Interviewer: The target is a PRC-barrel domain-containing protein from Paracoccaceae.

Target sequence: MTEDLIATTETVRASSVTGTDVFNLQGDKIGTVDDIVIDKKSGAARYAVMSFGGFFGIGETYHPLPWEKLSYDSRLAGFVVDLDKQKLEAAPRFERGNDPDWRDPRFAADLRMYYGIPPML

Starting nanobody, numbered sequentially: QVQLVESGGGLVQPRGSLRLSCAASGFTFSDYYYSWYRQAPGKEREMVSTIFVSASNKNYSDSVKGRFTISRDNAKNTVYLHMNSLKPEDTAVYYCNAKNDRTNPWGQGTQVTVSS

Predicted complex (target, then binder):
């Protein structure tokens, strides 16, 4: 049974989410959750920051993934996202030391537009 | 609605440079992220570079990384592609694309030909 952490009413500890593997739809590992970005006012998880490429701090890039796009798959023991190689190449990303301004609404808009998340009413 | 007009294409020698421009018209330039795509004869259209609303956020395909630079000028509603160190394999029609959560307009394209 696939568990969707976003769709469930259950809670998880942030430490259980960081370090969790991320897979594409074909079941290939594409990265690991490095961090979670939380909205200070609501407490909601906004993004999972996936590390991609590199080897322990060398050559890594980071992809902020909207929390709503993550689905947990218990058989893979990780999250599944619809990201193939072309989508990853085009997606918003950053390198170590070049974090986006997480408070910038333009950055949030970029992710919403790229991943097809409707604007809030 | 957004209209996109590319310009700046032409014939250039290898290792030469060109600057492509994509002029957008519409009410809100900043509601879109912008990409350059290219298509050579007999090939699939491929992404070249993307610039997001947060202009520091830019992506390049591996084939152009280090040679091409994308930028945007919000005051002029224009996206640029600076192409350096051009190669014959860069020969293609280059298309400007804008996208948001509702619309995805395309330009008509501008031809870039790199002679050998």
């Amino acid at each position: 049974m696939t568990e969707d952490l976003i769709a469930t009413t259950e809670t998880v500890r942030a430490s259980s989410v960081t370090g969790t593997d991320v897979f594409n739809l074909q079941g290939d590992k594409i990265g690991t959750v490095d961090d979670i970005v939380i909205d200070k006012k609501s407490g909601a998880a906004r993004y999972a920051v996936m590390s991609f490429g590199g080897f322990f701090g060398i050559g890594e890039t980071y992809h902020p993934l909207p929390w709503e796009k993550l689905s947990y798959d218990s058989r893979l023991a990780g999250f599944v996202v619809d990201l193939d190689k072309q989508k990853l190449e085009a997606a918003p990303r950053f390198e170590r030391g070049n974090d986006p301004d997480w408070r910038d609404p333009r950055f949030a808009a970029d992710l919403r537009m790229y991943y097809g998340i409707p604007p809030m009413l | 609605q957004v209209q996109l007009v590319e310009s700046g294409g032409g014939l250039v020698q290898p290792r030469g440079s060109l600057r492509l421009s994509c002029a957008a018209s519409g009410f809100t330039f900043s509601d879109y992220y912008y990409s350059w795509y290219r298509q050579a004869p007999g090939k699939e259209r491929e992404m070249v570079s993307t610039i997001f609303v947060s202009a520091s956020n830019k992506n390049y395909s591996d084939s152009v990384k280090g040679r091409f630079t994308i930028s945007r000028d919000n005051a002029k509603n224009t996206v640029y592609l600076h192409m350096n160190s051009l190669k014959p394999e860069d020969t293609a029609v280059y298309y400007c694309n804008a996208k948001n959560d509702r619309t995805n307009p395309w330009g008509q394209g501008t031809q870039v030909t790199v002679s050998s």

Designer: All structures and binding changes here are computational predictions, unconfirmed by measurement.

Interviewer: What does N57R do in the binder's CDR2?

Designer: It is computed to be unfavorable. N57 rests against the target's P92, while the arginine variant has no reliable pose. A long, positive side chain may sit poorly near the target's R93 and R106, but that is an inference.

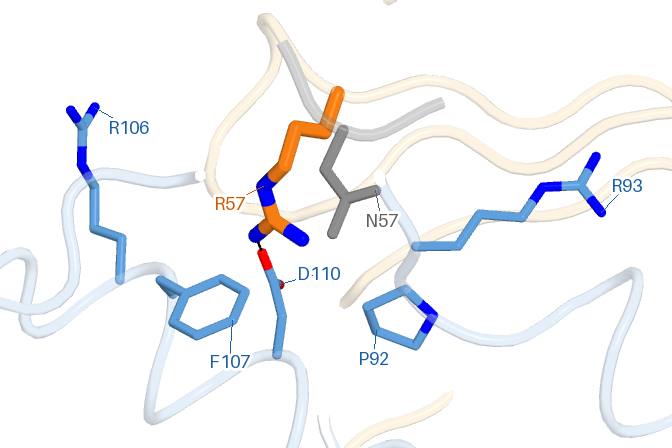
N57R near target P92, R93 and R106, with the old side chain gray, the new one orange and target residues blue. These views use one predicted model apiece and draw its polar contacts as dashes; the text follows the consensus of the predictions, so the two can differ.

Interviewer: And Y32P, in CDR1?

Designer: That comes out ahead in the prediction and becomes the baseline. Y32 only grazes the target's M113, and proline makes no consistent contact. Elsewhere in the binder, K99 gains a hydrogen bond to the M113 backbone, while N100 loses its packing against that residue. Proline restricts the backbone, so it may help indirectly by shaping the loops.

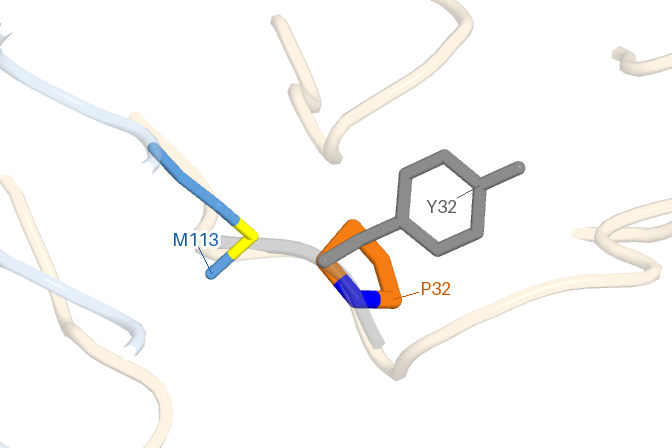
Y32P beside target M113.

Interviewer: With P32 in place, how does Y33K fare?

Designer: It falls far behind in the prediction. Y33 lies against the target's M113 and Y114, and with lysine the complex is uncertain. A flexible, charged chain is probably a poor substitute for a ring on that largely nonpolar surface.

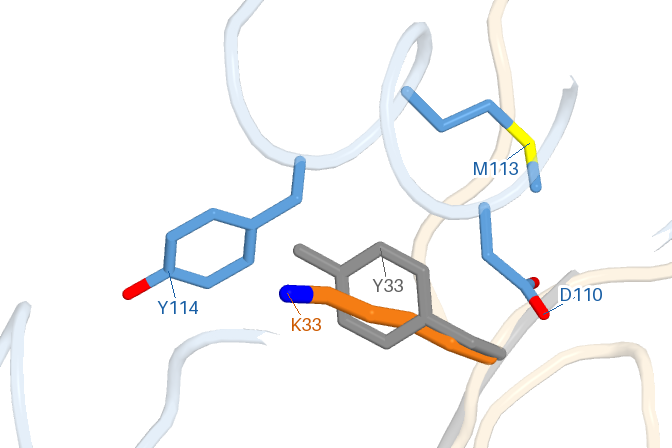
Y33K overlaid on the baseline pose, with target M113 and Y114.

Interviewer: What about Y33F?

Designer: It is computed to be strongly unfavorable, with no dependable pose. Phenylalanine keeps the ring that meets the target's M113 and Y114 and drops only the hydroxyl. No hydrogen bond is assigned to that hydroxyl, so the contacts don't explain the loss.

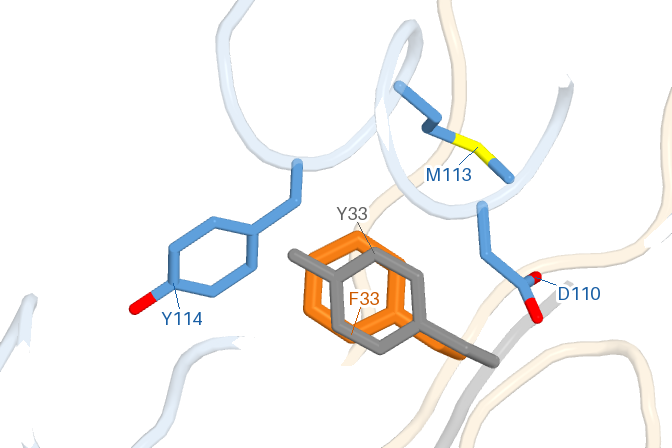
Y33F with target D110, M113 and Y114.

Interviewer: In CDR3, what comes of D101I?

Designer: The prediction puts it well behind. In the baseline, D101 forms a salt bridge with the target's R112 and packs against P119. Isoleucine cannot pair charges, and without a trustworthy pose there is no sign that it supplies anything in exchange.

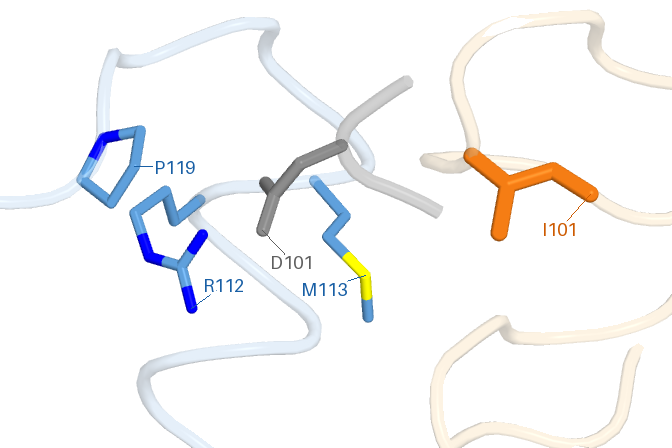
D101I overlaid on the baseline pose, with target R112, M113 and P119.

Interviewer: Suppose V53L, S54H and N59E are made together.

Designer: That variant is computed to be highly unfavorable. The binder's V53 and S54 both touch the target's R106 and hydrogen-bond through their backbones to D110. N59 bonds to the target's R93 and the backbone of A90 and A91. Glutamate would lose the amide's ability to donate hydrogen bonds, but the pose is unresolved and no single change can be blamed.

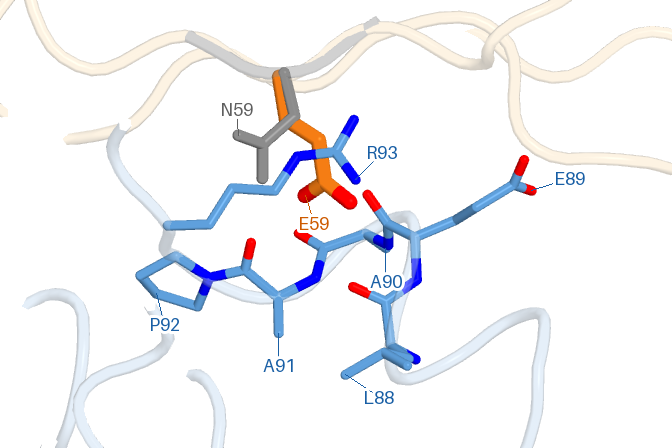
N59E overlaid on the baseline pose, with target A90, A91 and R93.

Interviewer: How about N100I?

Designer: It comes out far behind in the prediction, with no clear placement. N100 now only brushes the target's M113, so little direct contact is at stake. Isoleucine's branching might disturb the CDR3 backbone, though the contacts leave this unexplained.

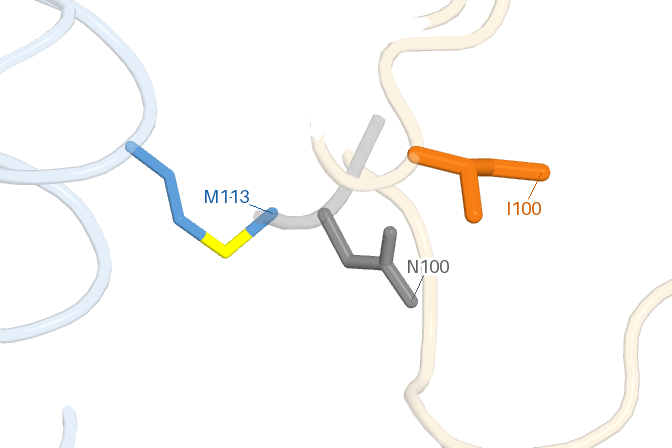
N100I beside target M113.

Interviewer: Back in CDR2, what does V53R give?

Designer: A large step behind in the prediction, and no settled pose. V53 packs against the target's R106 and D110. Arginine could in principle pair with D110, but it would also bring positive charge close to R106, which may be the problem.

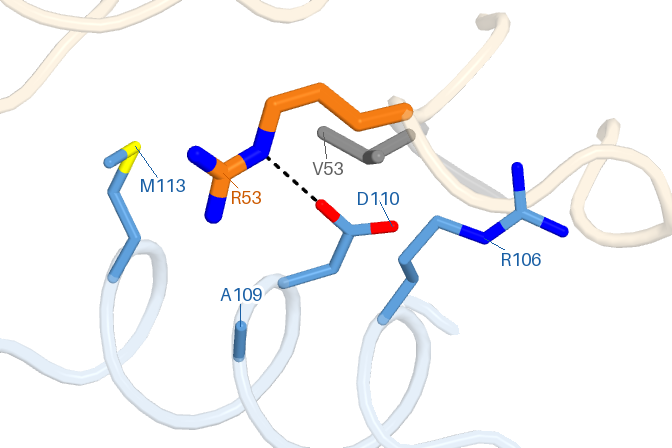
V53R with target R106, D110 and M113.

Interviewer: And N57D?

Designer: It is computed to be markedly unfavorable. In this baseline N57 lightly touches the target's P92, R93 and F107, and the aspartate variant cannot be placed with confidence. Since both charges lose, a neutral side chain may suit this spot best.

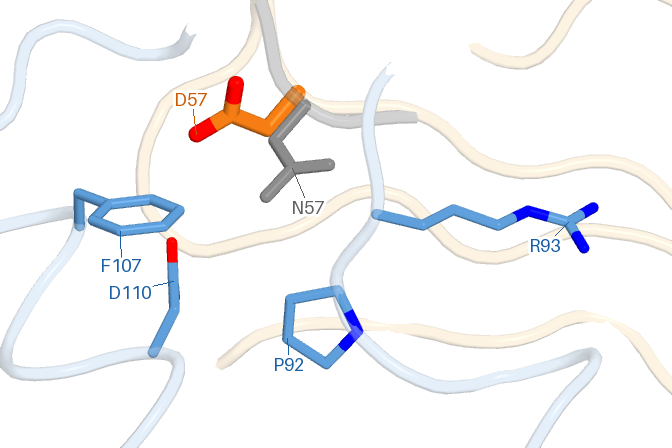
N57D overlaid on the baseline pose, with target P92, R93, F107 and D110.

Interviewer: What happens with D101L?

Designer: It also lands far behind in the prediction, without a reliable pose. Leucine branches farther from the backbone than isoleucine, yet neither seems to make up for aspartate's contacts with the target's R112 and P119. Hydrophobicity alone appears insufficient.

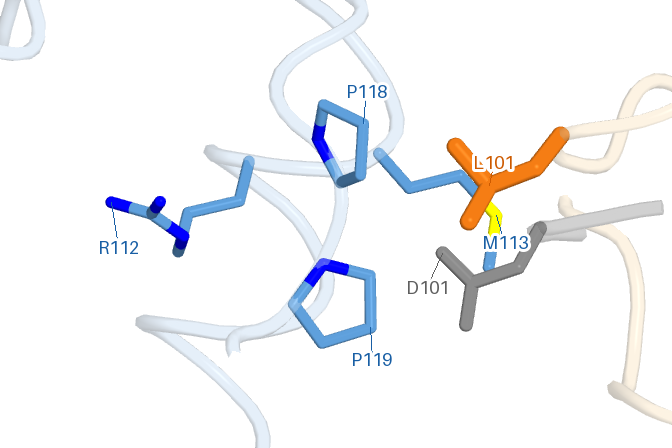
D101L with target R112, M113, P118 and P119.

Interviewer: What is the outcome for K99F?

Designer: That change is computed to be very unfavorable, and the binding arrangement becomes uncertain. K99 hydrogen-bonds to the backbone of the target's M113. A phenylalanine side chain has no donor, so it plausibly gives up that anchor.

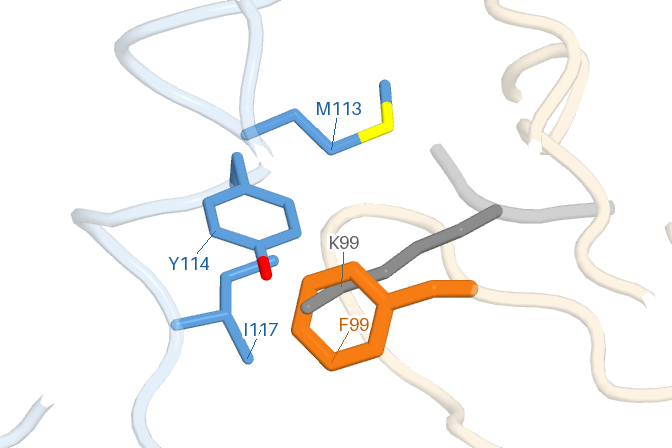
K99F with target M113, Y114 and I117.

Interviewer: And F52V, in CDR2?

Designer: It trails by a wide margin in the prediction. F52 spans the target's A91, P92, D110 and Y114, linking two stretches of the chain. No dependable pose emerges for valine, which is probably too short to reach both.

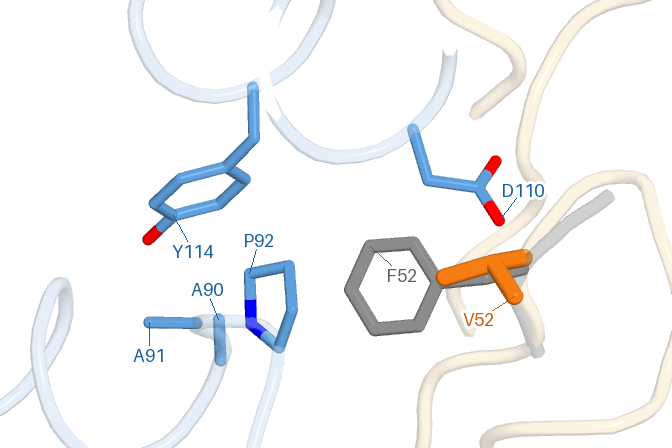
F52V overlaid on the baseline pose, with target A91, P92, D110 and Y114.

Interviewer: Take D31V, T50L and N59I as one variant.

Designer: Together they are computed to be strongly unfavorable, leaving the pose in doubt. The binder's D31 and T50 only skim the target, at M113 and A90 respectively. Isoleucine cannot reproduce N59's side-chain hydrogen bonding, which makes it a suspect, though its effect isn't isolated.

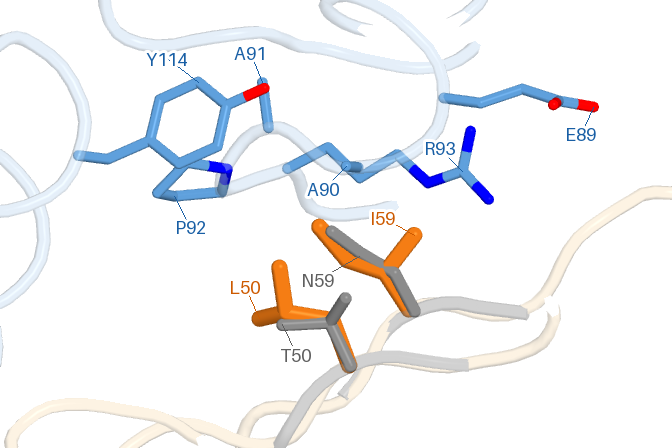
N59I and T50L overlaid on the baseline pose, with target A90, A91 and R93.

Interviewer: What about K99W, N100G and D101Y together?

Designer: The combination comes out far behind in the prediction, with no credible placement. It removes the lysine that bonds to the target's M113 and the aspartate that pairs with R112, while glycine may loosen the loop. Their separate effects can't be read from this variant.

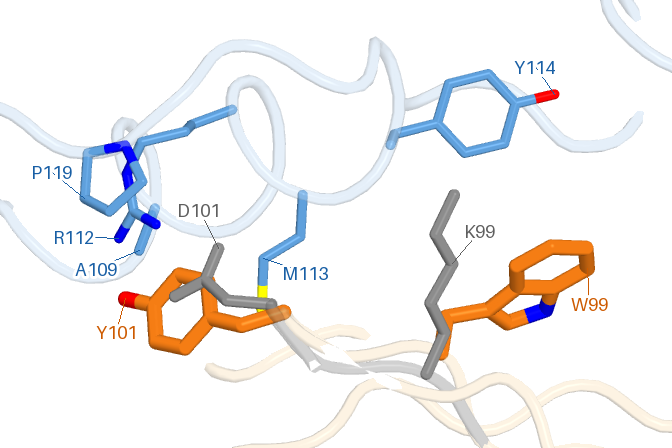
K99W and D101Y overlaid on the baseline pose, with target R112, M113 and P119.

Interviewer: How does Y33M compare with the baseline?

Designer: It is computed to be unfavorable, though less severely than lysine or phenylalanine, and its pose is uncertain too. Methionine is nonpolar but may not match tyrosine's fit against the target's M113 and Y114. The contacts don't say why it outdoes phenylalanine.

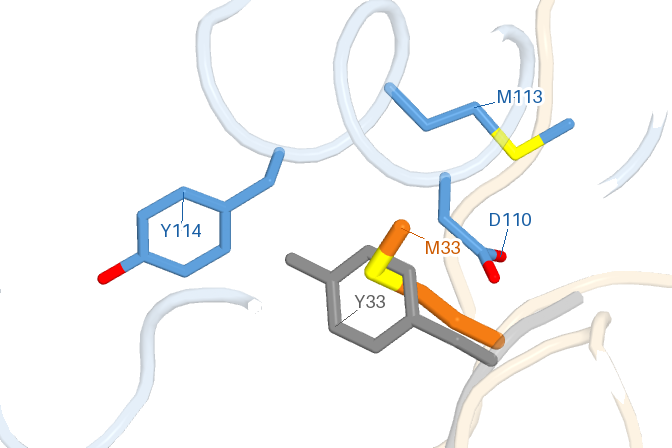
Y33M with target D110, M113 and Y114.

Interviewer: What does F52W do?

Designer: It comes out ahead in the prediction and is carried forward. Tryptophan meets the same target residues, A91, P92, D110 and Y114, and its broader ring probably covers them more fully, consistent with valine's loss. The binder's K99 and D101 also gain packing against the target's M113, while N59 loses its hydrogen bond to R93.

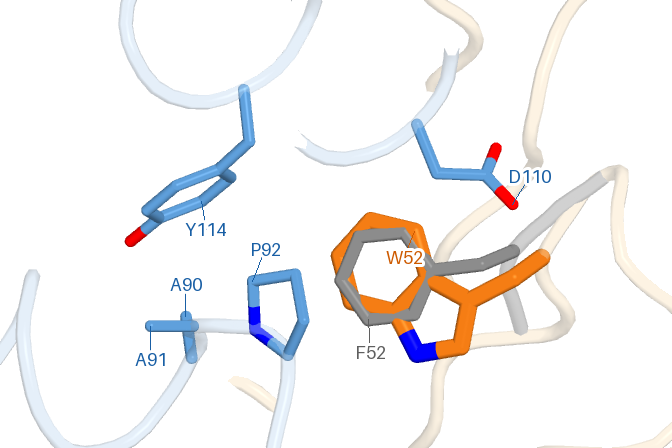
F52W with target A91, P92, D110 and Y114.

Interviewer: On that baseline, what about Y33F, V53L and D101Y?

Designer: The set is computed to be favorable, and all three join the baseline. F33 still lies against the target's M113 and Y114. L53 keeps valine's contacts, including the backbone bond to D110, and also reaches M113. Y101 gives up the salt bridge but packs along the target's R112, M113, P118 and P119, so broader packing may compensate for the lost charge pair.

None can take the credit alone. Each appeared in a losing variant, Y33F by itself, so their effects seem to depend on the surrounding residues, possibly including W52.

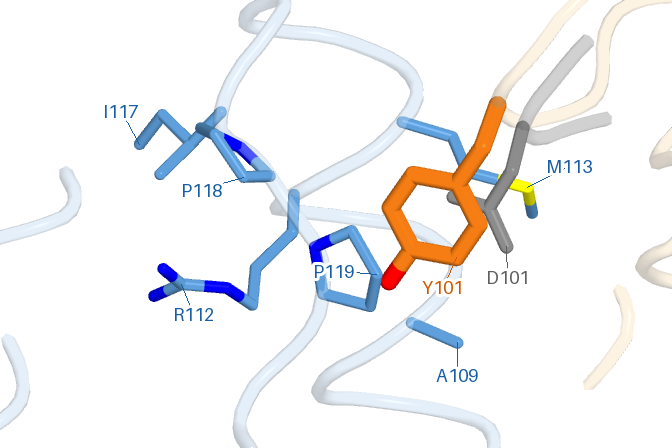
D101Y with target R112, M113, P118 and P119.

Interviewer: And Y101F?

Designer: It comes out about level in the prediction, so the baseline keeps Y101. Phenylalanine retains the packing against the target's R112, M113, P118 and P119 and adds A109. That suggests the ring does the work and the hydroxyl matters little.

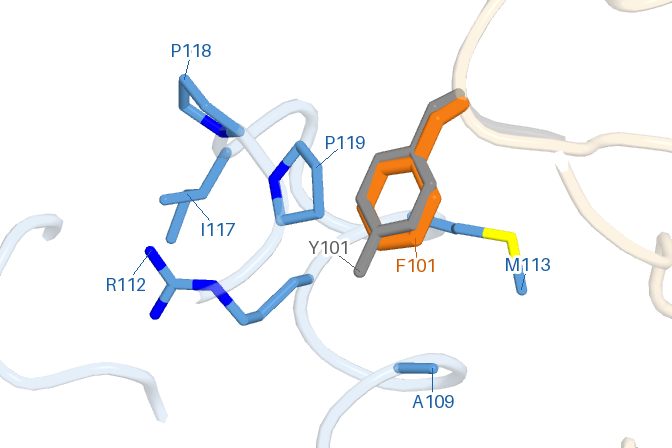
Y101F with target A109, R112, M113, P118 and P119.

Interviewer: Which design is best overall?

Designer: The one carrying Y32P, Y33F, F52W, V53L and D101Y. It comes out far ahead of the start in the prediction, with a confidently modelled interface.

Final sequence: QVQLVESGGGLVQPRGSLRLSCAASGFTFSDPFYSWYRQAPGKEREMVSTIWLSASNKNYSDSVKGRFTISRDNAKNTVYLHMNSLKPEDTAVYYCNAKNYRTNPWGQGTQVTVSS

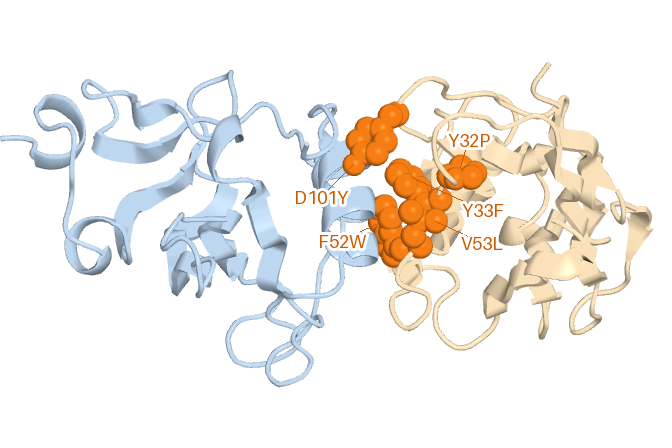
The whole final complex, with the target pale blue, the binder pale orange and side chains that differ from the start as orange spheres.

Interviewer: What does this target want from a binder?

Designer: The predictions favor broad packing around the target's M113 and Y114 and the neighboring prolines. That means a large aromatic at binder position 52, preferably tryptophan, an aromatic at 33, and an aliphatic side chain at 53. At 101, tyrosine and phenylalanine serve about equally alongside W52, F33 and L53. Proline at 32 seems to help indirectly.

Polar anchors surround that core. The binder's 53 and 54 backbones bond to the target's D110, K99 to the M113 backbone, and N59 to the backbone from E89 to A91. The framework contributes too, with M47 against the target's E89 and A90, E44 bonding to Q86, Y60 to R93, and K65 pairing with E95.

The predictions argue against shrinking 52, placing charge at 57, lysine or methionine at 33, arginine at 53, phenylalanine at 99 and isoleucine at 100. Isoleucine and leucine at 101 also lose, though they are tried only before W52 arrives, and a change that loses alone can still belong to a favorable combination.